# Designing a binder for a RusA family endodeoxyribonuclease

The target is a RusA family crossover junction endodeoxyribonuclease from uncultured Desulfovibrio sp.

Target sequence: MSSCPGLTCPRAMDGDLCCVSCPANPDKDAYPPLILELPFPPSVNHYWRAVRVGNATRTLISAPGRAFRQEVAQRVMAERKALGIDSGVAVAVMLHAPDNRRRDLDNFGGKALLDALTHAGVWRDDSQVRRLSMQWGETLRGGKTVVTIRRIG

Starting minibinder: MVKKIEDRLKELLGDEYEEFKNRIVINIPSEDDASIRAWNDNGDGLQLSVDGDIVFLLIGIDGELSKMKMKVSDFSDSMIDKTARTIAEILRQ

Structure prediction before any mutation:
């Protein structure tokens, strides 16, 4: 039995669907959640770098950022998940750090990860992310990121 | 390079370009940081990225992934044309 309240769900009553995979959603089988296992991302400060272009300073992607972005693109395309989603999305991020060094959660799994997913073609623009949750999982050698993406209305 | 691919693609598609435009994304912040990607509803897609002096090309058709990495200086006009033609084929699916 589903634990979802269906039509009486507070989110559905506000005109939003709670998630595409909700059992009460008549389209749930057409839009299963996207699940991706990705490398551990560089911190936002290591994803971007400041460079001079003429007499101005611009922010460009760094070498670690490019490597991460390319690995994400390869994984997304190999799994046929470059879907160009054009609706709002809910994104849940589980971060498995490669070691036990102290890290601020909000330096990872945010802008760098969303930029890489946008570049990989999962959605069209990261402004489509209406909900974002991030949490630490257990430490794993090599690190890992598990991303679950659900369409919302 | 990415602009050349875009220009060739517009030539190949003619009036169809506007029809397919919502499945093409082009980003050219600089000559050494540029990309083009296109896809269809079947999950086929192509992505070309320029990263410094290196071109990365990913092509996914019918679940088969092809990868190529080479210097920008070695990416010929023939390869530009073939890339644009492959994008056109993907879009027309």
């Amino acid at each position: 039995m589903s634990s979802c309240p269906g039509l009486t769900c507070p989110r559905a009553m506000d005109g939003d669907l709670c998630c595409v995979s909700c059992p009460a959603n008549p389209d749930k089988d057409a839009y299963p959640p996207l699940i991706l296992e990705l490398p551990f991302p560089p911190s936002v400060n290591h994803y971007w770098r400041a460079v001079r272009v003429g007499n101005a300073t611009r922010t460009l992607i760094s070498a670690p950022g490019r490597a991460f972005r390319q690995e994400v693109a390869q994984r997304v395309m190999a799994e046929r998940k470059a879907l160009g989603i054009d609706s709002g999305v809910a994104v849940a991020v589980m971060l498995h750090a490669p070691d036990n060094r102290r890290r601020d959660l909000d330096n990872f799994g945010g802008k760098a990860l969303l930029d890489a997913l946008t570049h990989a073609g999962v959605w069209r623009d990261d402004s489509q992310v209406r909900r974002l949750s991030m949490q630490w999982g257990e430490t794993l050698r090599g690190g890992k990121t598990v991303v679950t993406i659900r369409r919302i209305g | 390079m990415v602009k050349k691919i875009e220009d060739r693609l517009k030539e190949l598609l003619g009036d169809e370009y506007e029809e397919f435009k919502n499945r093409i994304v082009i980003n050219i912040p600089s000559e050494d940081d540029a990309s083009i990607r296109a896809w269809n509803d079947n999950g086929d897609g192509l992505q070309l990225s320029v990263d410094g002096d290196i071109v990365f090309l990913l092509i996914g058709i019918d679940g088969e992934l092809s990868k190529m990495k080479m210097k920008v200086s070695d990416f010929s006009d023939s390869m530009i044309d073939k890339t644009a033609r492959t994008i056109a084929e993907i879009l027309r699916q």

All structures and binding effects here are predicted by computation, not measured.

## The binder's strands

The starting design, the first template, has no reliable pose to show what its residues touch. Do L46A and Q47S, in its third strand, reduce its hold on the target?

Prediction: Yes, the hold is reduced. The placement stays uncertain, so contacts cannot explain why.

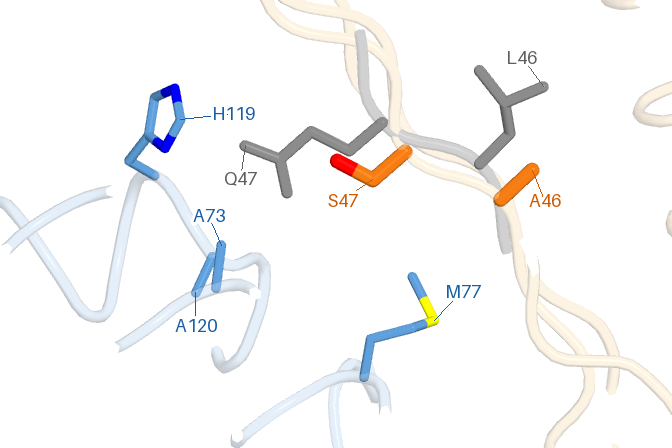
L46A and Q47S near target A73, M77, H119 and A120, with old side chains gray, new ones orange and target residues blue. The close-ups each come from a single predicted structure, whose polar contacts are dashed; some don't hold up in repeat predictions, and the text doesn't count them.

What is the expected outcome of R37M and L58F, in the second and fourth strands of the same template?

Prediction: Probably diminished binding. Again no dependable pose emerges, and neither mutation can be singled out.

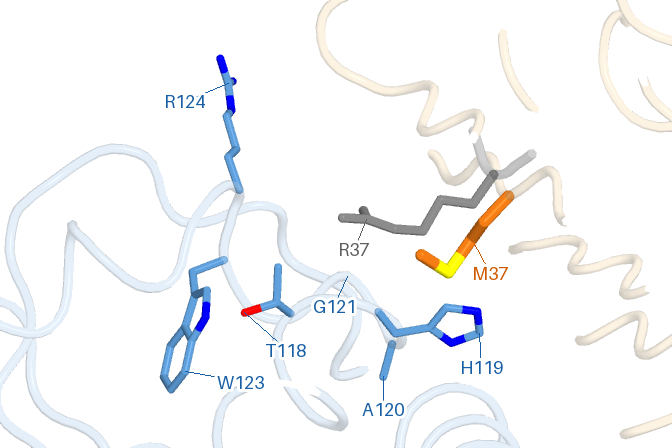
R37M with target T118, H119, A120, G121, W123 and R124.

What happens with I54Y and L65M, in the fourth and fifth strands, where the original contacts are likewise unknown?

Prediction: Binding likely goes up sharply, and this variant becomes the template. Binder M65 lies against target Q74, M77 and A78, while Y54 makes no consistent contact. Flexible, nonpolar methionine may suit this helix face, though the mutations share the credit.

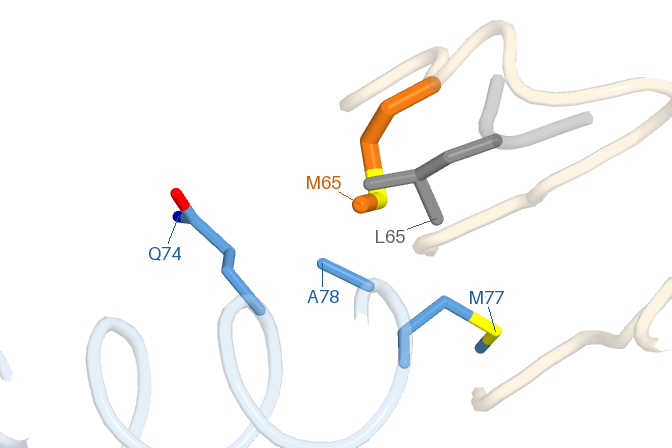
L65M with target Q74, M77 and A78.

## Around the target's R80–G84 loop and H119

Binder R37 now rests against target L83. Would R37Y disrupt binding?

Prediction: Yes, severely, and the pose becomes uncertain. A rigid ring may not fit where the flexible arginine lies.

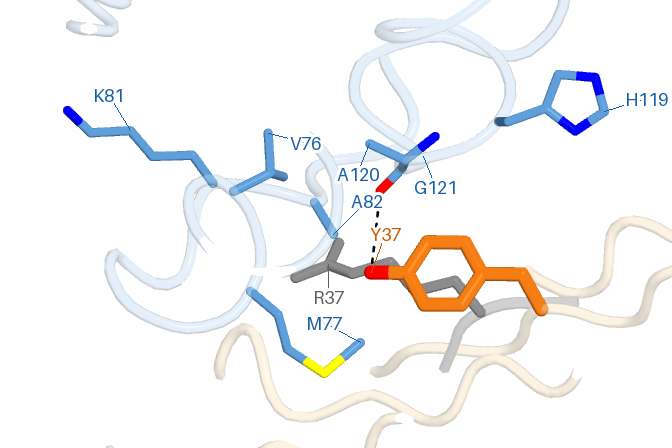
R37Y with target V76, M77, K81, A82, H119, A120 and G121.

Binder G43, in the third strand, grazes target R80. Does G43Y bind more tightly or more loosely than the template?

Prediction: Far more loosely, with no trustworthy pose. Tyrosine may crowd the site or strain a backbone shape that glycine permits.

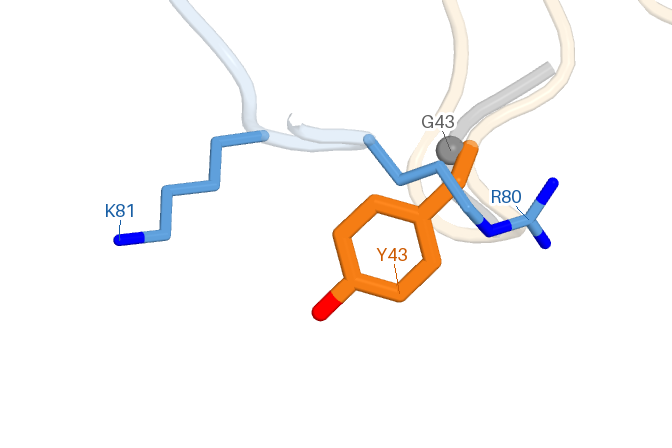
G43Y laid onto the template's pose, with target R80 and K81.

Binder Q47 hydrogen-bonds to the backbone of target H119, while I59, in the fourth strand, has no lasting target contact. Is the Q47N and I59T variant likely to gain or lose affinity?

Prediction: Likely to lose affinity. N47 only brushes target A73, M77, H119 and A120, and T59 stays unengaged. Binder K67 gains a hydrogen bond to target Q74, but binder V25 and S49 lose their packing on target G121 and H119, respectively. Asparagine may be too short to reach the backbone, though I59T could also contribute.

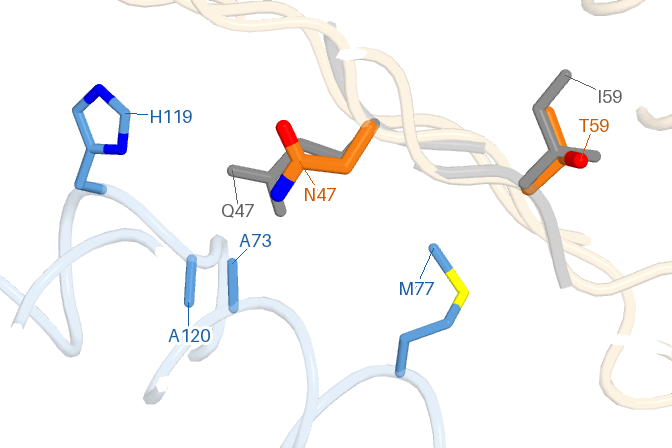
Q47N and I59T with target A73, M77, H119 and A120.

## The binder's loops and second strand

Binder D32, in a loop, only skims target R58. Does D32Y weaken the hold?

Prediction: No, the hold is about the same, and the template is kept. Y32 finds no stable contact, so apparently little is lost or gained.

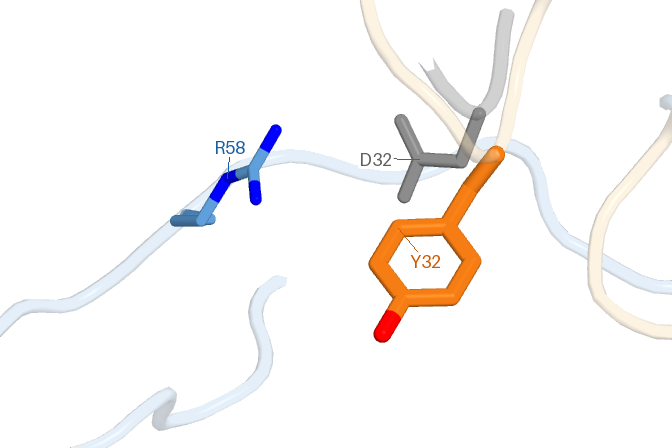
D32Y with target R58.

Binder W39, in the second strand, lies on target L83 and G84, while K69, in the fifth, has no regular partner. What is the expected outcome of W39Y with K69E?

Prediction: Probably diminished binding. Y39 moves onto target M77 and A82, and E69 just reaches target R66 and Q70. Binder R37 gains a hydrogen bond to the target's H119 backbone and packs on G121. However, binder I24 loses its backbone hydrogen bond to target R124, and V25 leaves target G121 and R124. Losing these first-strand contacts may outweigh the gains.

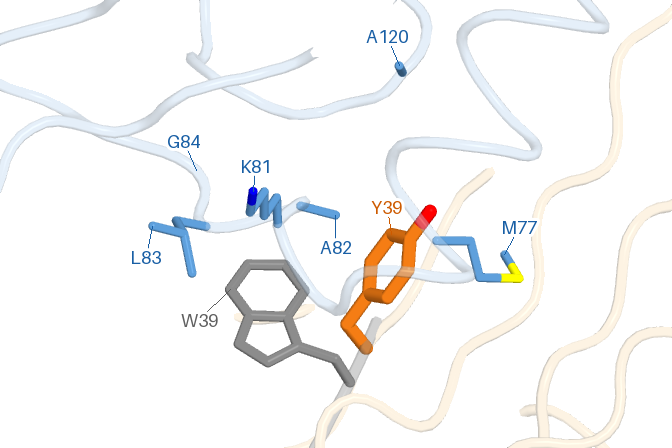
W39Y with target M77, K81, A82, L83, G84 and A120.

Binder G63, in a loop, lightly touches target R80. What happens in the G63R variant?

Prediction: Binding likely falls steeply, and no reliable pose remains. The new arginine may repel target R80, or the loop may need glycine's flexibility.

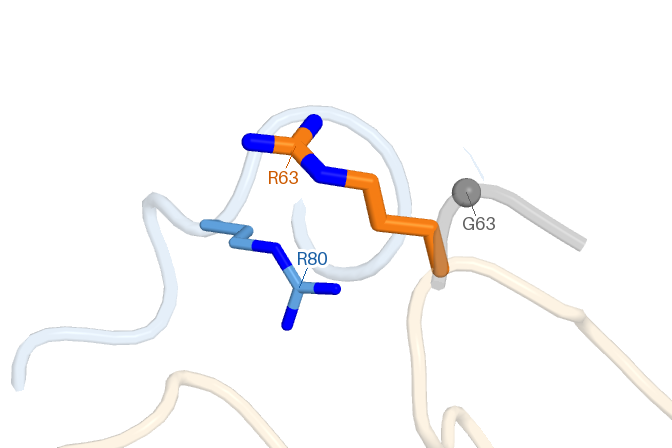
G63R with target R80.

Binder R37 still leans on target L83, and loop residue V72 makes no sustained target contact. Would R37Y with V72A disrupt binding?

Prediction: Yes, greatly, leaving the placement unclear. R37Y alone does the same, so it is probably enough to explain the loss.

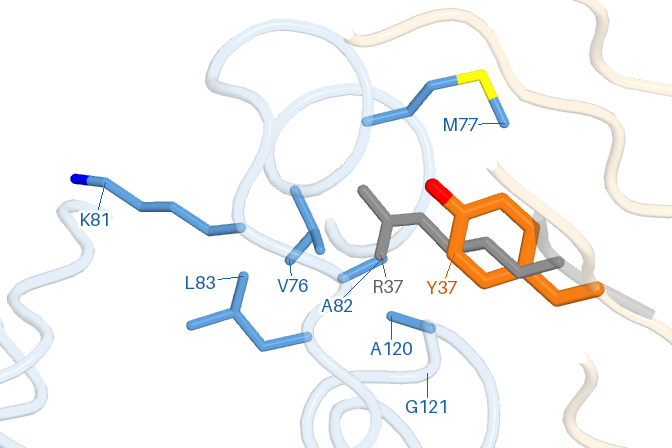
R37Y with target V76, M77, K81, A82, L83, A120 and G121.

Binder W39 still sits against target L83 and G84. Does W39L bind more tightly or more loosely?

Prediction: More tightly, and this becomes the template. L39 nestles against target M77, R80, K81 and A82. Binder R37 gains hydrogen bonds to the target's K81 and A82 backbone, and binder R23 packs on A82, although binder N22 loses its backbone bond to target R124. Leucine, smaller than tryptophan or tyrosine, may let the loop settle closer.

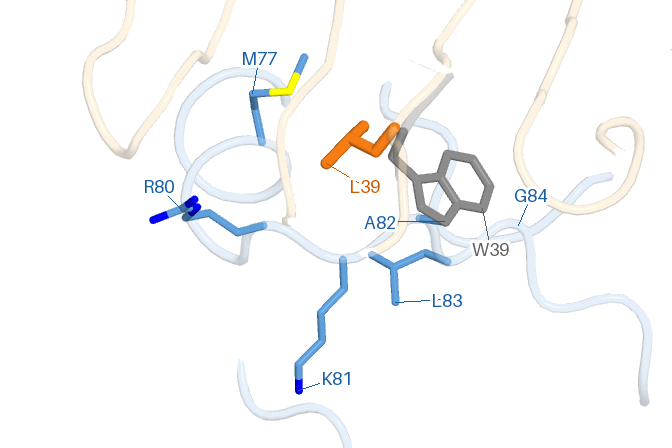
W39L with target M77, R80, K81, A82, L83 and G84.

## The first strand and target R124

Binder I24 forms a backbone hydrogen bond with target R124, and V25 contacts target G121 and R124. Is affinity likely to rise or fall with I24V and V25I?

Prediction: Likely to fall a long way. Both positions keep their contacts, and binder N22 regains its bond to R124. Yet binder R23 leaves target A82, and R37 loses its bonds to the target's K81 and A82 backbone. These small changes may shift the binder away from that loop.

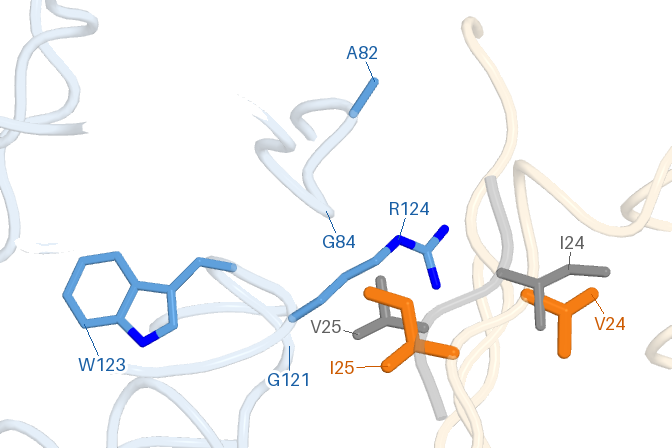
I24V and V25I with target A82, G84, G121, W123 and R124.

## The target's R66–A78 helix and its surroundings

Binder L58 packs against target A73 and Q74, and loop residue D62 grazes target R80. Do L58R and D62N reduce the hold?

Prediction: Yes, markedly. Binder R58 hydrogen-bonds to target Q70 and Q74 and lies along A73, Q74 and M77, while N62 loses touch. Binder Q47 gains a bond to the target's A120 backbone, but R37 loses its own, and binder R23 and L39 leave target A82 and M77, respectively. The new hydrogen bonds may not repay burying a charge, and removing an acid near target R80 could also hurt.

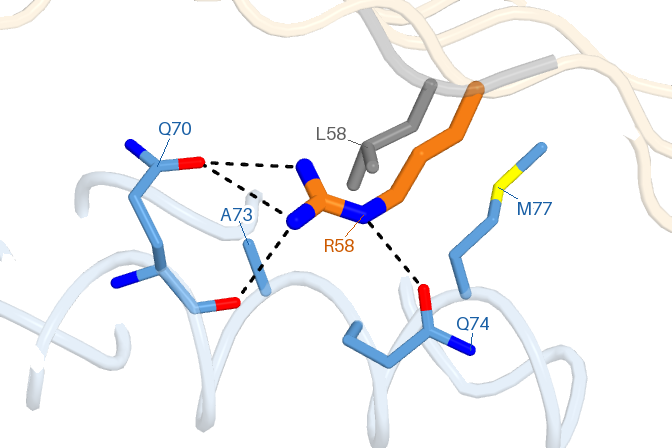
L58R with target Q70, A73, Q74 and M77.

In this template, binder R37 hydrogen-bonds to the backbone of target K81, A82 and A120. What is the expected outcome of R37Y here?

Prediction: Probably much diminished binding, with no settled pose. Arginine can donate hydrogen bonds to several backbone carbonyls at once, which tyrosine's single hydroxyl cannot.

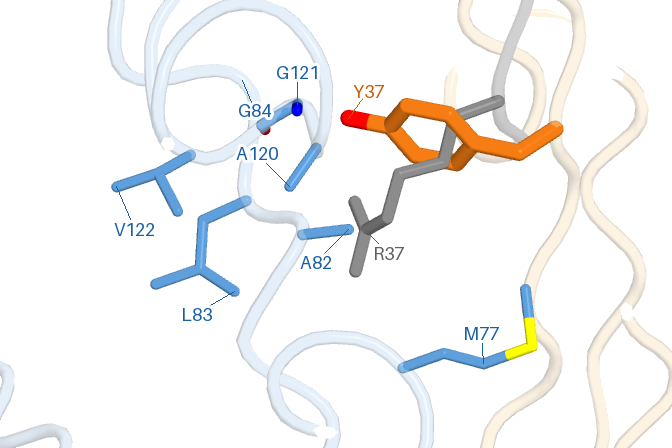
R37Y with target M77, A82, L83, G84, A120, G121 and V122.

Binder D32 now forms a salt bridge with target R58, while binder K69 has no consistent partner. What happens with D32Y and K69E together?

Prediction: Binding likely goes up substantially, and both mutations are kept. Y32 lies across target V53, R58 and L60, and E69 forms a salt bridge with target R66 and a hydrogen bond with Q70. Binder Y54 gains packing on target R66 and K67 bonds to target Q74, while binder S49 and D51 lose their bonds to target Q70. Aromatic packing and complementary charge plausibly both help. Neither mutation is isolated on this template, and earlier variants carrying either bring no gain, so context seems to matter.

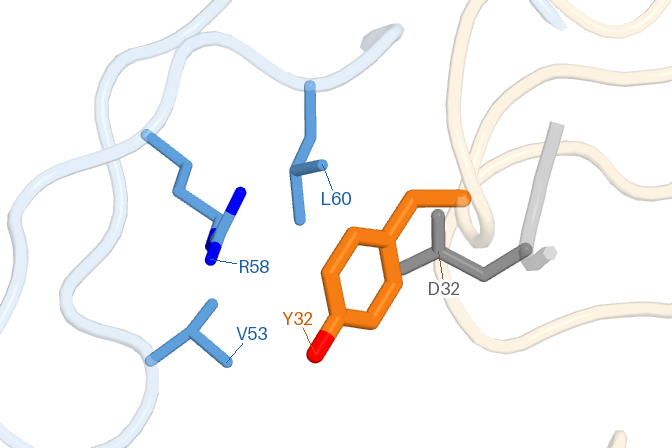
D32Y with target V53, R58 and L60.

## What this target wants

The best design carries D32Y, W39L, I54Y, L65M and K69E. It has a confidently modelled interface and is predicted to bind far better than the start.

Final sequence: MVKKIEDRLKELLGDEYEEFKNRIVINIPSEYDASIRALNDNGDGLQLSVDGDYVFLLIGIDGEMSKMEMKVSDFSDSMIDKTARTIAEILRQ

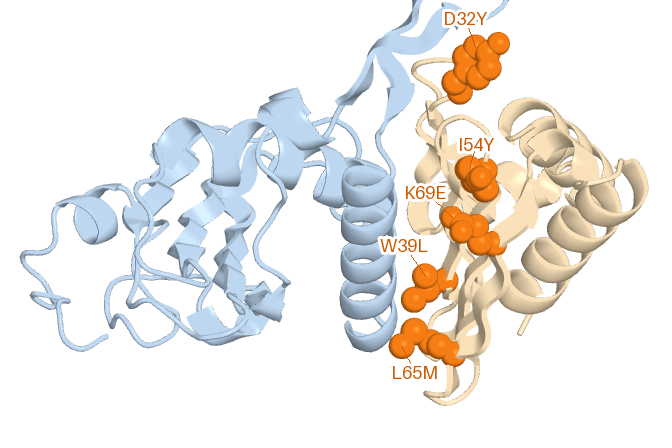
The final complex, with the target pale blue, the binder pale orange and the mutated side chains as orange spheres.

The predictions favor nonpolar binder side chains at L39, L58 and M65, surrounding target M77, and aromatic rings at Y54 and F56 against target R66 and Q70. Binder Y32 extends the packing to the target's strands. Acidic binder residues meet the target's arginines: D33 and D51 pair with R69, D44 with R80, and E69 with R66.

They also favor hydrogen bonds to the target's backbone: from binder R37 to K81, A82 and A120, from binder S35 and Q47 to H119, and from the backbone of binder N22 and I24 to R124.

On the binder, the predictions argue against tyrosine at 37, aromatic rings at 39, and large side chains in place of G43 or G63. Shortening Q47, charging position 58 and swapping I24 with V25 also look unfavorable, though these are seen only as paired mutations.